# An antibody Fv against a HypC/HybG/HupF family chaperone

The target is a bacterial hydrogenase formation chaperone of the HypC/HybG/HupF family. The site combines a helical stretch near its C terminus with neighbouring strands and loops, and it presents both nonpolar and charged side chains.

Target sequence: MCLAIPAKVISVEGKLATVELAGTRAQARLDALGEEVRAGDWLLIHTGFAIRRLDPQDAQETLKLFDELFSSLEREDAG

Starting antibody Fv: VH: QVQLQQWGAGLLKPSETLSLTCGVYGESRGLYRYSWVRQPPGKRLEWIGEISRSGSTLYHPSLKSRVTISLDMSKNQFSLNLTSVTAADTAVYFCARGGQLTTFGFDPWGQGTLVTVSS VL: DIQMTQSPSFVSASVGDRVTITCRASQGIGYSLAWYQQKPGKAPKLVIYAASNLQSGVPSRFSGSGSGTEFTLTISSLQPEDFATYYCQHDLDGYSFGQGTKLEIK

Predicted complex (target, then binder):
Amino acid sequence: MCLAIPAKVISVEGKLATVELAGTRAQARLDALGEEVRAGDWLLIHTGFAIRRLDPQDAQETLKLFDELFSSLEREDAG
Amino acid sequence: QVQLQQWGAGLLKPSETLSLTCGVYGESRGLYRYSWVRQPPGKRLEWIGEISRSGSTLYHPSLKSRVTISLDMSKNQFSLNLTSVTAADTAVYFCARGGQLTTFGFDPWGQGTLVTVSS
Amino acid sequence: DIQMTQSPSFVSASVGDRVTITCRASQGIGYSLAWYQQKPGKAPKLVIYAASNLQSGVPSRFSGSGSGTEFTLTISSLQPEDFATYYCQHDLDGYSFGQGTKLEIK
Repeated sequence: MCLAIPAKVISVEGKLATVELAGTRAQARLDALGEEVRAGDWLLIHTGFAIRRLDPQDAQETLKLFDELFSSLEREDAG
Repeated sequence: QVQLQQWGAGLLKPSETLSLTCGVYGESRGLYRYSWVRQPPGKRLEWIGEISRSGSTLYHPSLKSRVTISLDMSKNQFSLNLTSVTAADTAVYFCARGGQLTTFGFDPWGQGTLVTVSS
Repeated sequence: DIQMTQSPSFVSASVGDRVTITCRASQGIGYSLAWYQQKPGKAPKLVIYAASNLQSGVPSRFSGSGSGTEFTLTISSLQPEDFATYYCQHDLDGYSFGQGTKLEIK
């Protein structure tokens, strides 16, 4: 299953953003967004592309959901 | 709920190595990141560095050459080593927990350890 | 290298007053800002994260606002336990703290 992951924009150069994603630095394409993206924005990233802007609370709630999902999968795998 | 407690020697001579340990209690899950932060007397807080549960580290550029943060997964502890200390390293040192997968502020904090570097 | 500047450095106020503290970033940081309360001899306590979100367990008289380069922390009706030093902190890329604002009883 391919999940869209929240990422924080660190910097932007043209249609390419450097983001913090899952605790690491990565690059994301902005071609699919019709809005200007700036440092400090939150984005949903899917397969290297930003697909939606998030406000910070939505990003935090989404990241908490991912943590719950990963914790649940760890229990099942450890069994 | 989650508590951080820290310990280590608080009195050092110049050129010695500062070594502090922080224990994480009441947390069995989550992809949190853990930081060390210091506060010189009467001055602002200064972030030192962080470590993730995977062992990945990030350090403040001004301290990077002297800082090592380590993780002991079996004890749920992380540590700070700061080499070649001087009087400028005198501060209260705190451990603190950052957010899951990314940072949404530091919460909770350890109780603080005053480290004094004498001349 | 993002510098955080607070104003004022010092506030003298009475119980019941409305107090506003300002924090400015040297470059745009979006909403990547937190506010902390610190009492003497204690660790900082998180009050606001992501510019405007109230941390669990923090009284609703605290609020945060702003984005980009200018942010405010407001206490709507000051209580005796609110006398402390307040710090802002960015978390955009690395972390740095403001110099603090000391809030004292008038």

Nothing here comes from measurement: every structure and every effect on binding is a prediction. Numbering runs sequentially along each chain and follows no antibody scheme. Binder residues carry the label VH or VL, and unlabelled residues belong to the target.

At the start, CDR-H3 lies against Trp42 on a target strand and Leu63 and Asp67 on the helix. VL reaches Lys8, Pro56 and Gln60, among others. Salt bridges join VH Arg33 to Glu20 and VL Asp93 to Arg25.

## CDR-H3 and its neighbours at the helix

Trial 1 makes two substitutions in CDR-H3, VH Leu101Phe and VH Thr102Gly. The leucine rests against Leu63 and the threonine against Trp42. The pair ranks higher than the starting design and is carried forward. The phenylalanine touches Ala22 as well as Leu63, while the glycine has no lasting contact. The ring may fill more space, or the glycine may let the loop settle; this trial cannot separate the two.

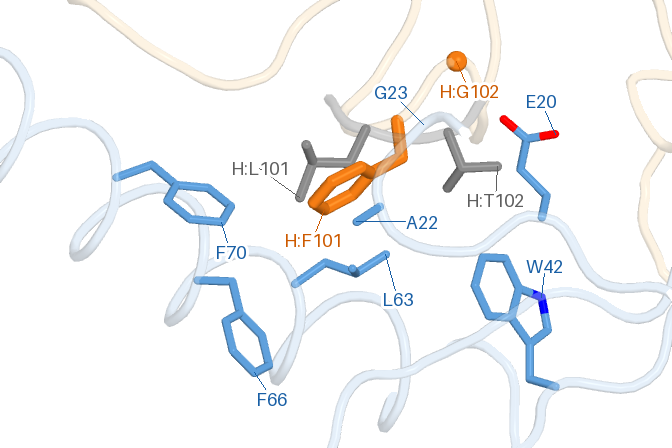
VH Leu101Phe and VH Thr102Gly, with old side chains in gray, new ones in orange, and target residues including Ala22, Trp42 and Leu63 in blue. Dashes in these pictures mark polar contacts in a single prediction; the discussion ignores those that don't recur across predictions.

Trial 2, VH Phe101Ile, replaces the ring that touches Ala22 and Leu63. Computed binding goes down sharply, and the phenylalanine stays. The variant cannot be placed reliably on the target. Isoleucine is also hydrophobic, so the likely difficulty is its shape, which branches right beside the backbone.

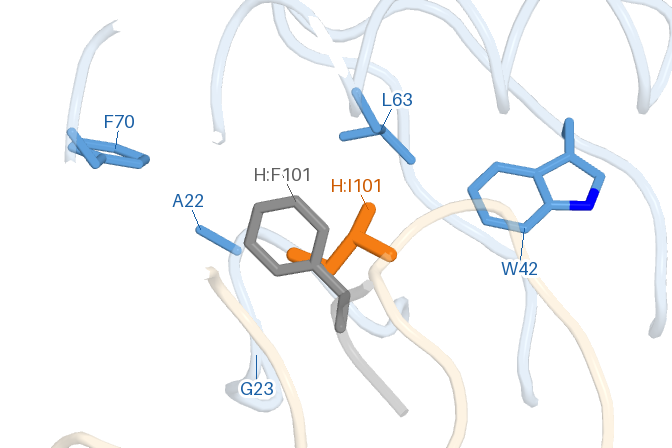
VH Phe101Ile with target residues Ala22, Trp42, Leu63 and Phe70.

Trial 3, VL Tyr49Ser, changes a framework residue lying against Gln60. The ranking is about the same, and the tyrosine is retained. Serine makes no stable contact, and VH Thr103 leaves Lys8, but VL Gly30 gains a hydrogen bond between its backbone and that of Ala39. These changes may roughly cancel.

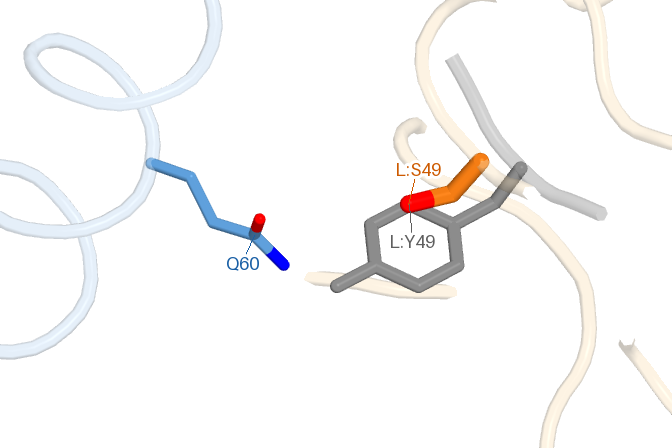
VL Tyr49Ser with target residue Gln60.

Trial 4 introduces VH Gly99Lys, where the glycine has no regular contact with the target. The design is predicted to bind more tightly and becomes the best design so far. The lysine forms a salt bridge with Asp67, a plausible source of the gain. The surroundings shift too: VH Arg29 reaches Arg75, VH Phe101 reaches Phe70, and VH Thr103 gains a backbone hydrogen bond to Gln60, while VH Thr103 and VH Phe104 leave Trp42.

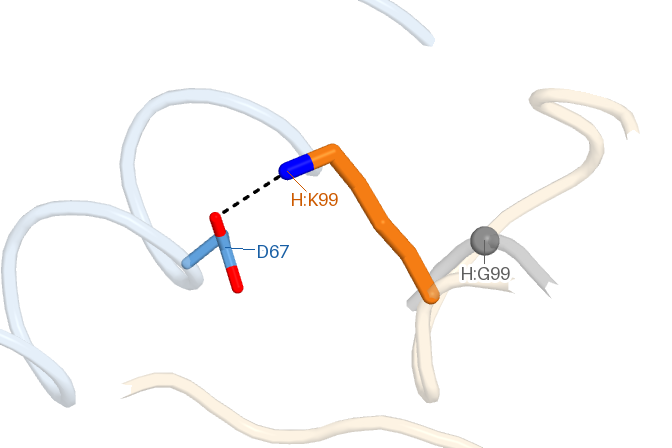
VH Gly99Lys with target residue Asp67, the old binder superimposed on the new pose.

Trial 5 combines VH Gln100Ile with VL Asp91Glu. The glutamine only grazes Ala22 and Gly23, and the aspartate has a backbone hydrogen bond to Lys8. The predicted effect is positive, and both are kept. The isoleucine sits against Ala22, and the glutamate preserves the backbone bond. VL Tyr49 now meets Lys64, whereas the new contacts of VH Arg29 and VH Thr103 disappear, as does a hydrogen bond from VL Asn53 to Gln57. A nonpolar side chain probably suits the methyl group of Ala22, but neither substitution is tested alone.

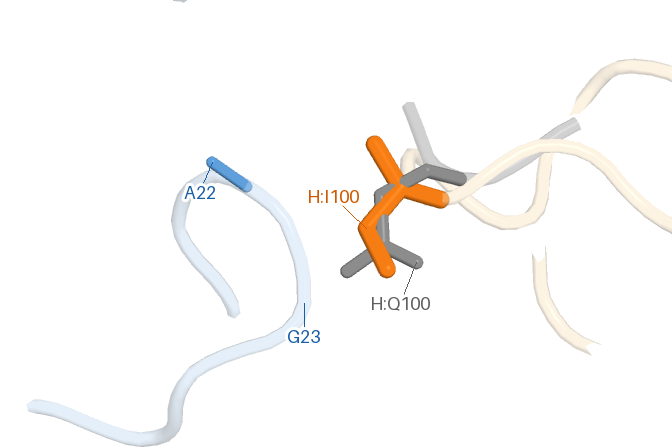
VH Gln100Ile with target residues Ala22 and Gly23.

## The VL loops beside the strands

Trial 6, VL Asp93Tyr, replaces a CDR-L3 residue that touches Ile10 and forms the salt bridge with Arg25. It ranks lower, so the aspartate remains. Tyrosine lies against both target residues but carries no charge, which suggests that packing here is a poor exchange for an ion pair.

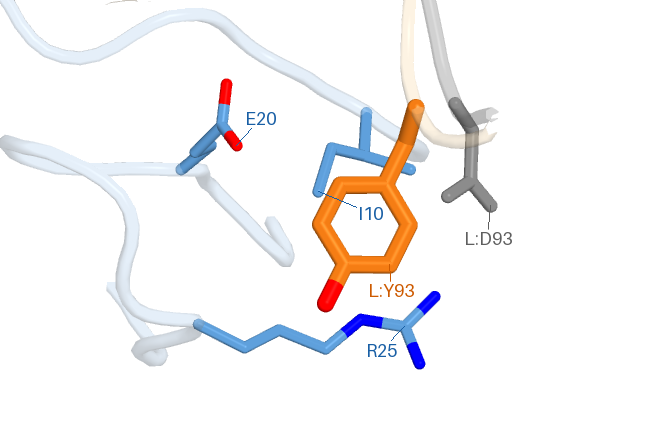
VL Asp93Tyr with target residues Ile10, Glu20 and Arg25.

Trial 7 makes VL Ile29Arg in CDR-L1, where the isoleucine has only marginal contact with Ala39 and Gly40. The variant is predicted to bind far more weakly and is dropped. No dependable model of the complex emerges. This position often points inward to support the loop, so a long, charged side chain may disturb the antibody's own structure.

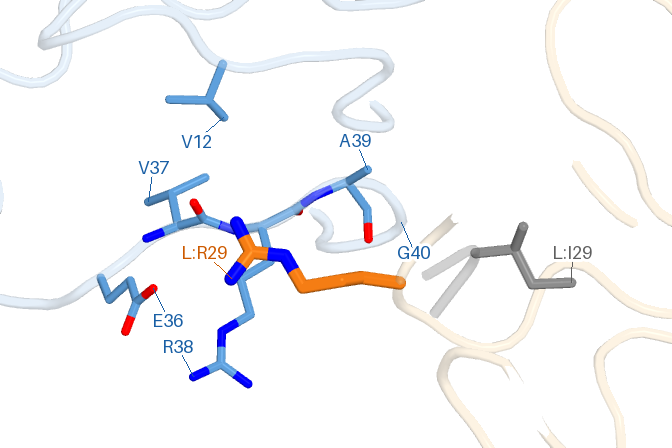
VL Ile29Arg, overlaid on the earlier design's pose, with target residues including Arg38, Ala39 and Gly40.

## The VL framework and CDR-H3 along the helix

Trial 8 tests VL Tyr49Glu, with the tyrosine now resting on Lys64. Computed binding goes down by a large margin, and the substitution is discarded. Despite the nearby positive charge, glutamate finds no stable partner. The ring probably offers a surface for the lysine's hydrocarbon stem that a strongly hydrated carboxylate cannot supply.

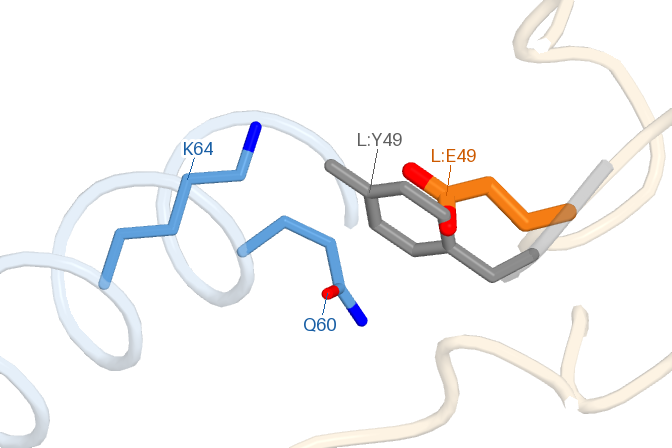
VL Tyr49Glu with target residues Gln60 and Lys64.

Trial 9 pairs VH Gly102Asn with VL Tyr49Asp. The glycine just brushes Lys8, and the tyrosine lies on Lys64. The pair ranks far lower, and neither is kept. Its placement on the target is uncertain. An acid at VL position 49 may be unfavourable, as in trial 8, but asparagine could also crowd or strain CDR-H3.

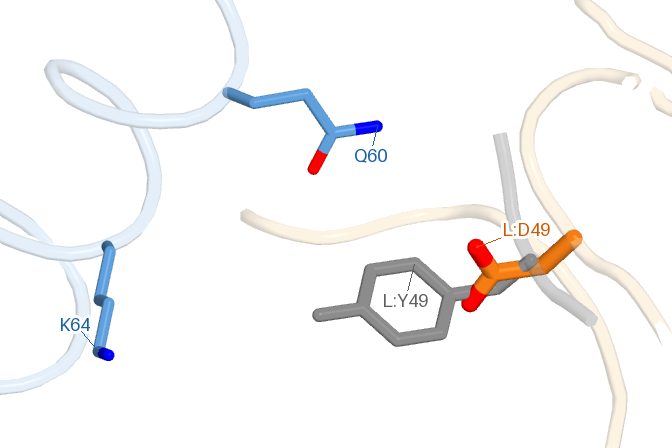
VL Tyr49Asp with target residues Gln60 and Lys64.

Trial 10, VL Tyr49Thr, exchanges the ring on Lys64 for a small, neutral side chain. The predicted effect is negative, though smaller than with glutamate, and the tyrosine stays. Threonine scarcely reaches Gln60, and VH Lys99 loses its packing against Asp67. New backbone hydrogen bonds, from VH Leu31 to Asp67 and VL Gly30 to Ala39, apparently do not compensate. Since serine is tolerated in trial 3, the ring may matter more when the pose brings it against Lys64.

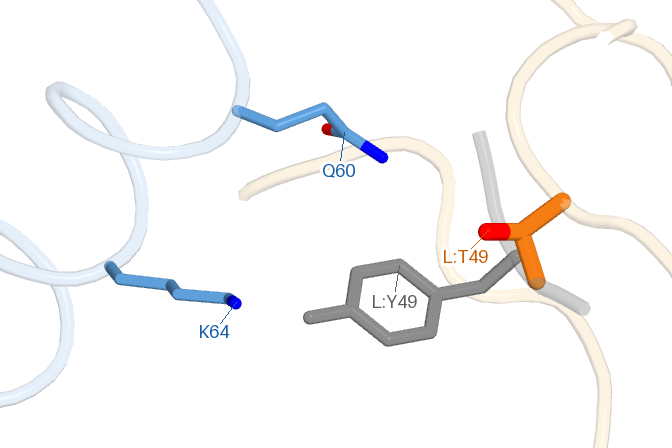
VL Tyr49Thr with target residues Gln60 and Lys64.

Trial 11 makes VH Phe101Gly and VH Phe104Ile together. By now the first ring sits among Ile5, Leu63, Phe66, Asp67 and Phe70, and the second lies against Leu63 and Lys64. This design is predicted to bind far worse, so both rings remain. No reliable bound arrangement is found. Glycine would leave a largely hydrophobic patch uncovered, although the loss cannot be apportioned between the substitutions.

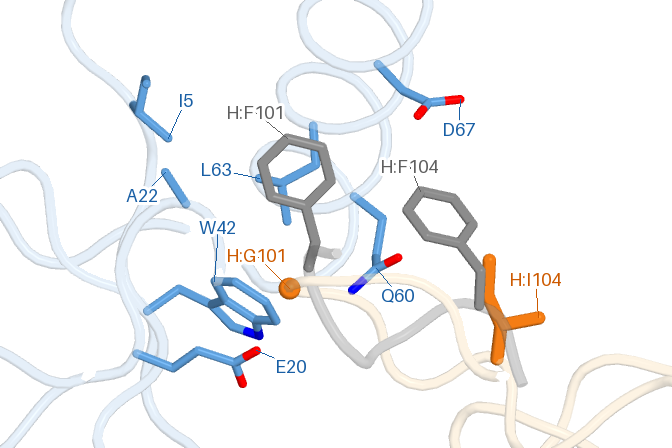
VH Phe101Gly and VH Phe104Ile with target residues including Ile5, Trp42, Leu63 and Asp67.

## CDR-L1 near Lys8 and Pro56

Trial 12, VL Ser32Gly, changes a residue in only faint contact with Lys8. It ranks far lower and is set aside. Glycine makes no persistent contact, but so small a difference does not explain the result. Added flexibility in the loop is one possibility.

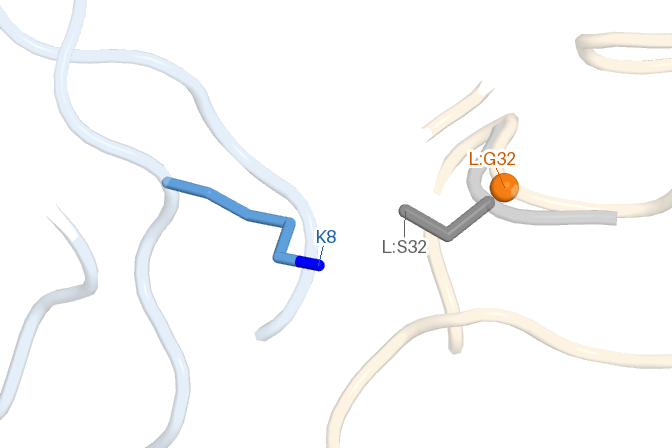
VL Ser32Gly with target residue Lys8.

Trial 13, VL Tyr31Asn, replaces a ring that leans on Pro56. Computed binding goes up, and this becomes the best design so far. Asparagine still touches Pro56 and adds a hydrogen bond to Trp42. Either that bond or the reduced bulk could account for the gain.

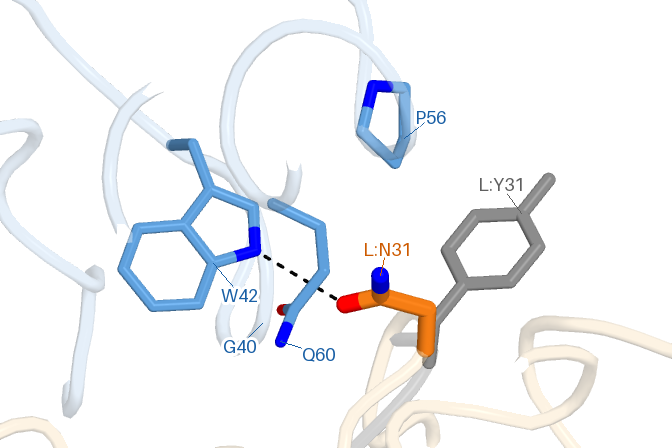
VL Tyr31Asn with target residues Gly40, Trp42, Pro56 and Gln60.

Trial 14, VL Asn31Gly, removes the side chain that meets Trp42 and Pro56. Predicted binding is essentially unchanged, and the asparagine is kept. Glycine only skims Gly40, and VL Leu92 stops packing against Lys8. The bond to Trp42 thus seems dispensable, and the gain in trial 13 may owe more to removing the tyrosine.

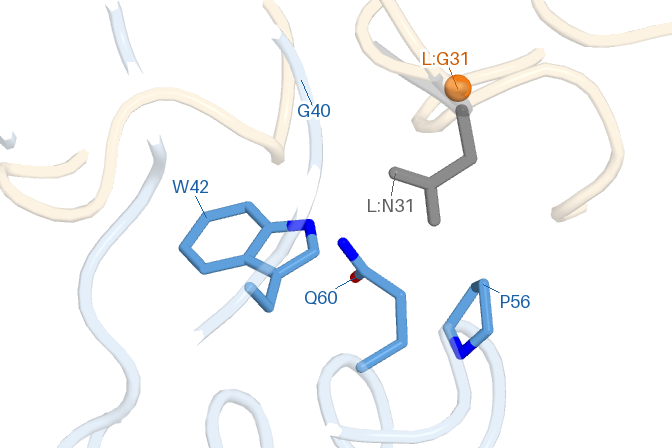
VL Asn31Gly with target residues Gly40, Trp42, Pro56 and Gln60.

## The Phe70 patch and the charged edges

Trial 15 combines VH Phe101Ile with VL Asp93Glu. The phenylalanine contacts Ile5, Ala22, Leu63, Phe66, Asp67 and Phe70; the aspartate touches Ile10 and pairs with Arg25. The predicted effect is strongly negative, and neither is adopted. Glutamate preserves the aspartate's contacts, whereas isoleucine loses Leu63 and Asp67. VH Glu50 also comes close to the like-charged Glu20, and VL Leu92 gains contact with Gly40 but loses its backbone bond to Lys8. Trial 2 makes isoleucine the likelier cause, without clearing the glutamate.

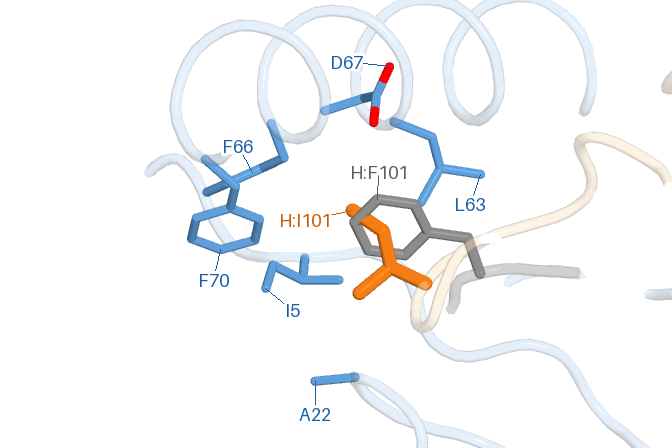
VH Phe101Ile with target residues Ile5, Ala22, Leu63, Phe66, Asp67 and Phe70.

Trial 16 makes VH Gly30Tyr in CDR-H1, where the glycine has a backbone hydrogen bond to Glu74. It ranks about level with the best design so far and is not carried forward. The bond persists, the ring lies against Glu74, and VH Arg29 gains a hydrogen bond to Ser71. Such contacts may be worth little at the edge of the site, where water competes for polar groups.

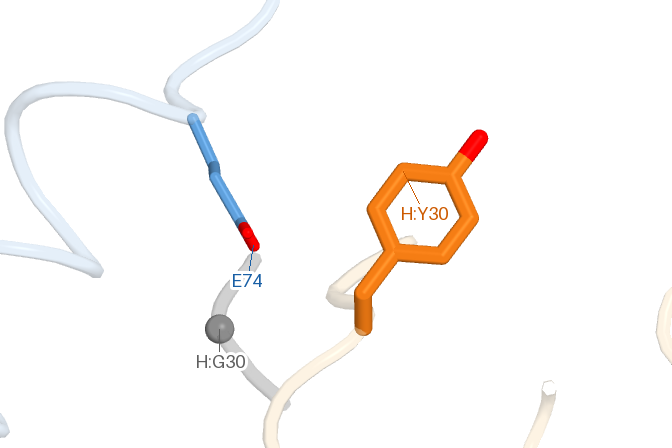
VH Gly30Tyr with target residue Glu74, the old binder superimposed on the new pose.

Trial 17, VH Phe101Leu, restores the starting residue where the ring lies between Ile5, Ala22 and the helix. Computed binding stays about the same, and the phenylalanine is retained. Leucine keeps Ala22, Phe66, Asp67 and Phe70 but loses Ile5 and Leu63, and VH Ile100 loses a backbone hydrogen bond with Gly23. An aromatic ring appears unnecessary, and leucine may fit better than isoleucine because it branches farther from the backbone. This also cautions against crediting phenylalanine alone for trial 1.

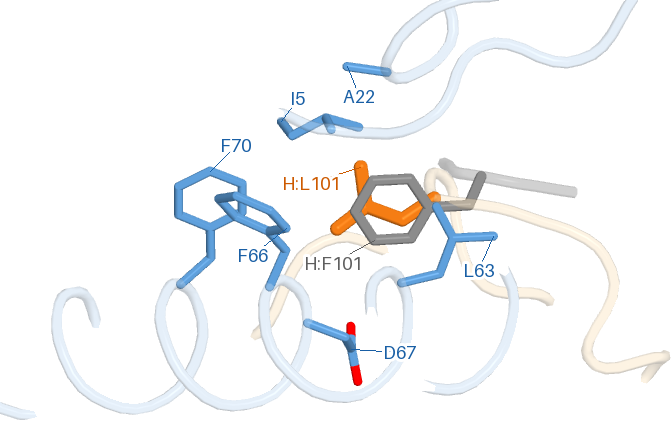
VH Phe101Leu with target residues Ile5, Ala22, Leu63, Phe66, Asp67 and Phe70.

## The whole interface

The best design overall is the one from trial 13. It carries VH Gly99Lys, VH Gln100Ile, VH Leu101Phe, VH Thr102Gly, VL Tyr31Asn and VL Asp91Glu. It ranks far higher than the starting design, and its interface is modelled with confidence.

Final design: VH: QVQLQQWGAGLLKPSETLSLTCGVYGESRGLYRYSWVRQPPGKRLEWIGEISRSGSTLYHPSLKSRVTISLDMSKNQFSLNLTSVTAADTAVYFCARGKIFGTFGFDPWGQGTLVTVSS VL: DIQMTQSPSFVSASVGDRVTITCRASQGIGNSLAWYQQKPGKAPKLVIYAASNLQSGVPSRFSGSGSGTEFTLTISSLQPEDFATYYCQHELDGYSFGQGTKLEIK

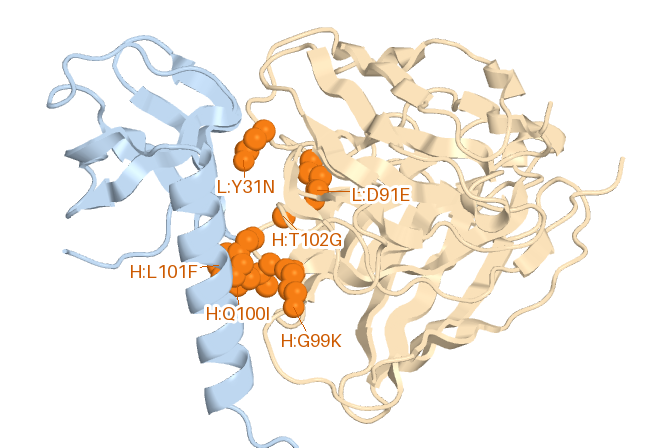
The whole final complex, with the target in pale blue, the binder in pale orange, and side chains that differ from the start as orange spheres.

The predictions favour a hydrophobic centre supplied by CDR-H3. Phenylalanine or leucine at VH position 101 covers the patch around Ala22, Phe66 and Phe70. Beside it, VH Ile100 meets Ala22 and VH Phe104 meets Leu63 and Lys64, though neither is tested alone. Around this centre they favour complementary charges: lysine at VH position 99 for Asp67 and aspartate at VL position 93 for Arg25, alongside the unvaried bridge from VH Arg33 to Glu20. VL position 31 does better with asparagine or glycine than with tyrosine, while tyrosine is the safest choice at VL position 49.

The predictions argue against isoleucine at VH position 101, losing both CDR-H3 rings at VH positions 101 and 104, an acid at VL position 49, and trading the Arg25 salt bridge for packing. They also favour keeping VL Ile29 and VL Ser32, which hardly touch the target but may hold CDR-L1 in shape.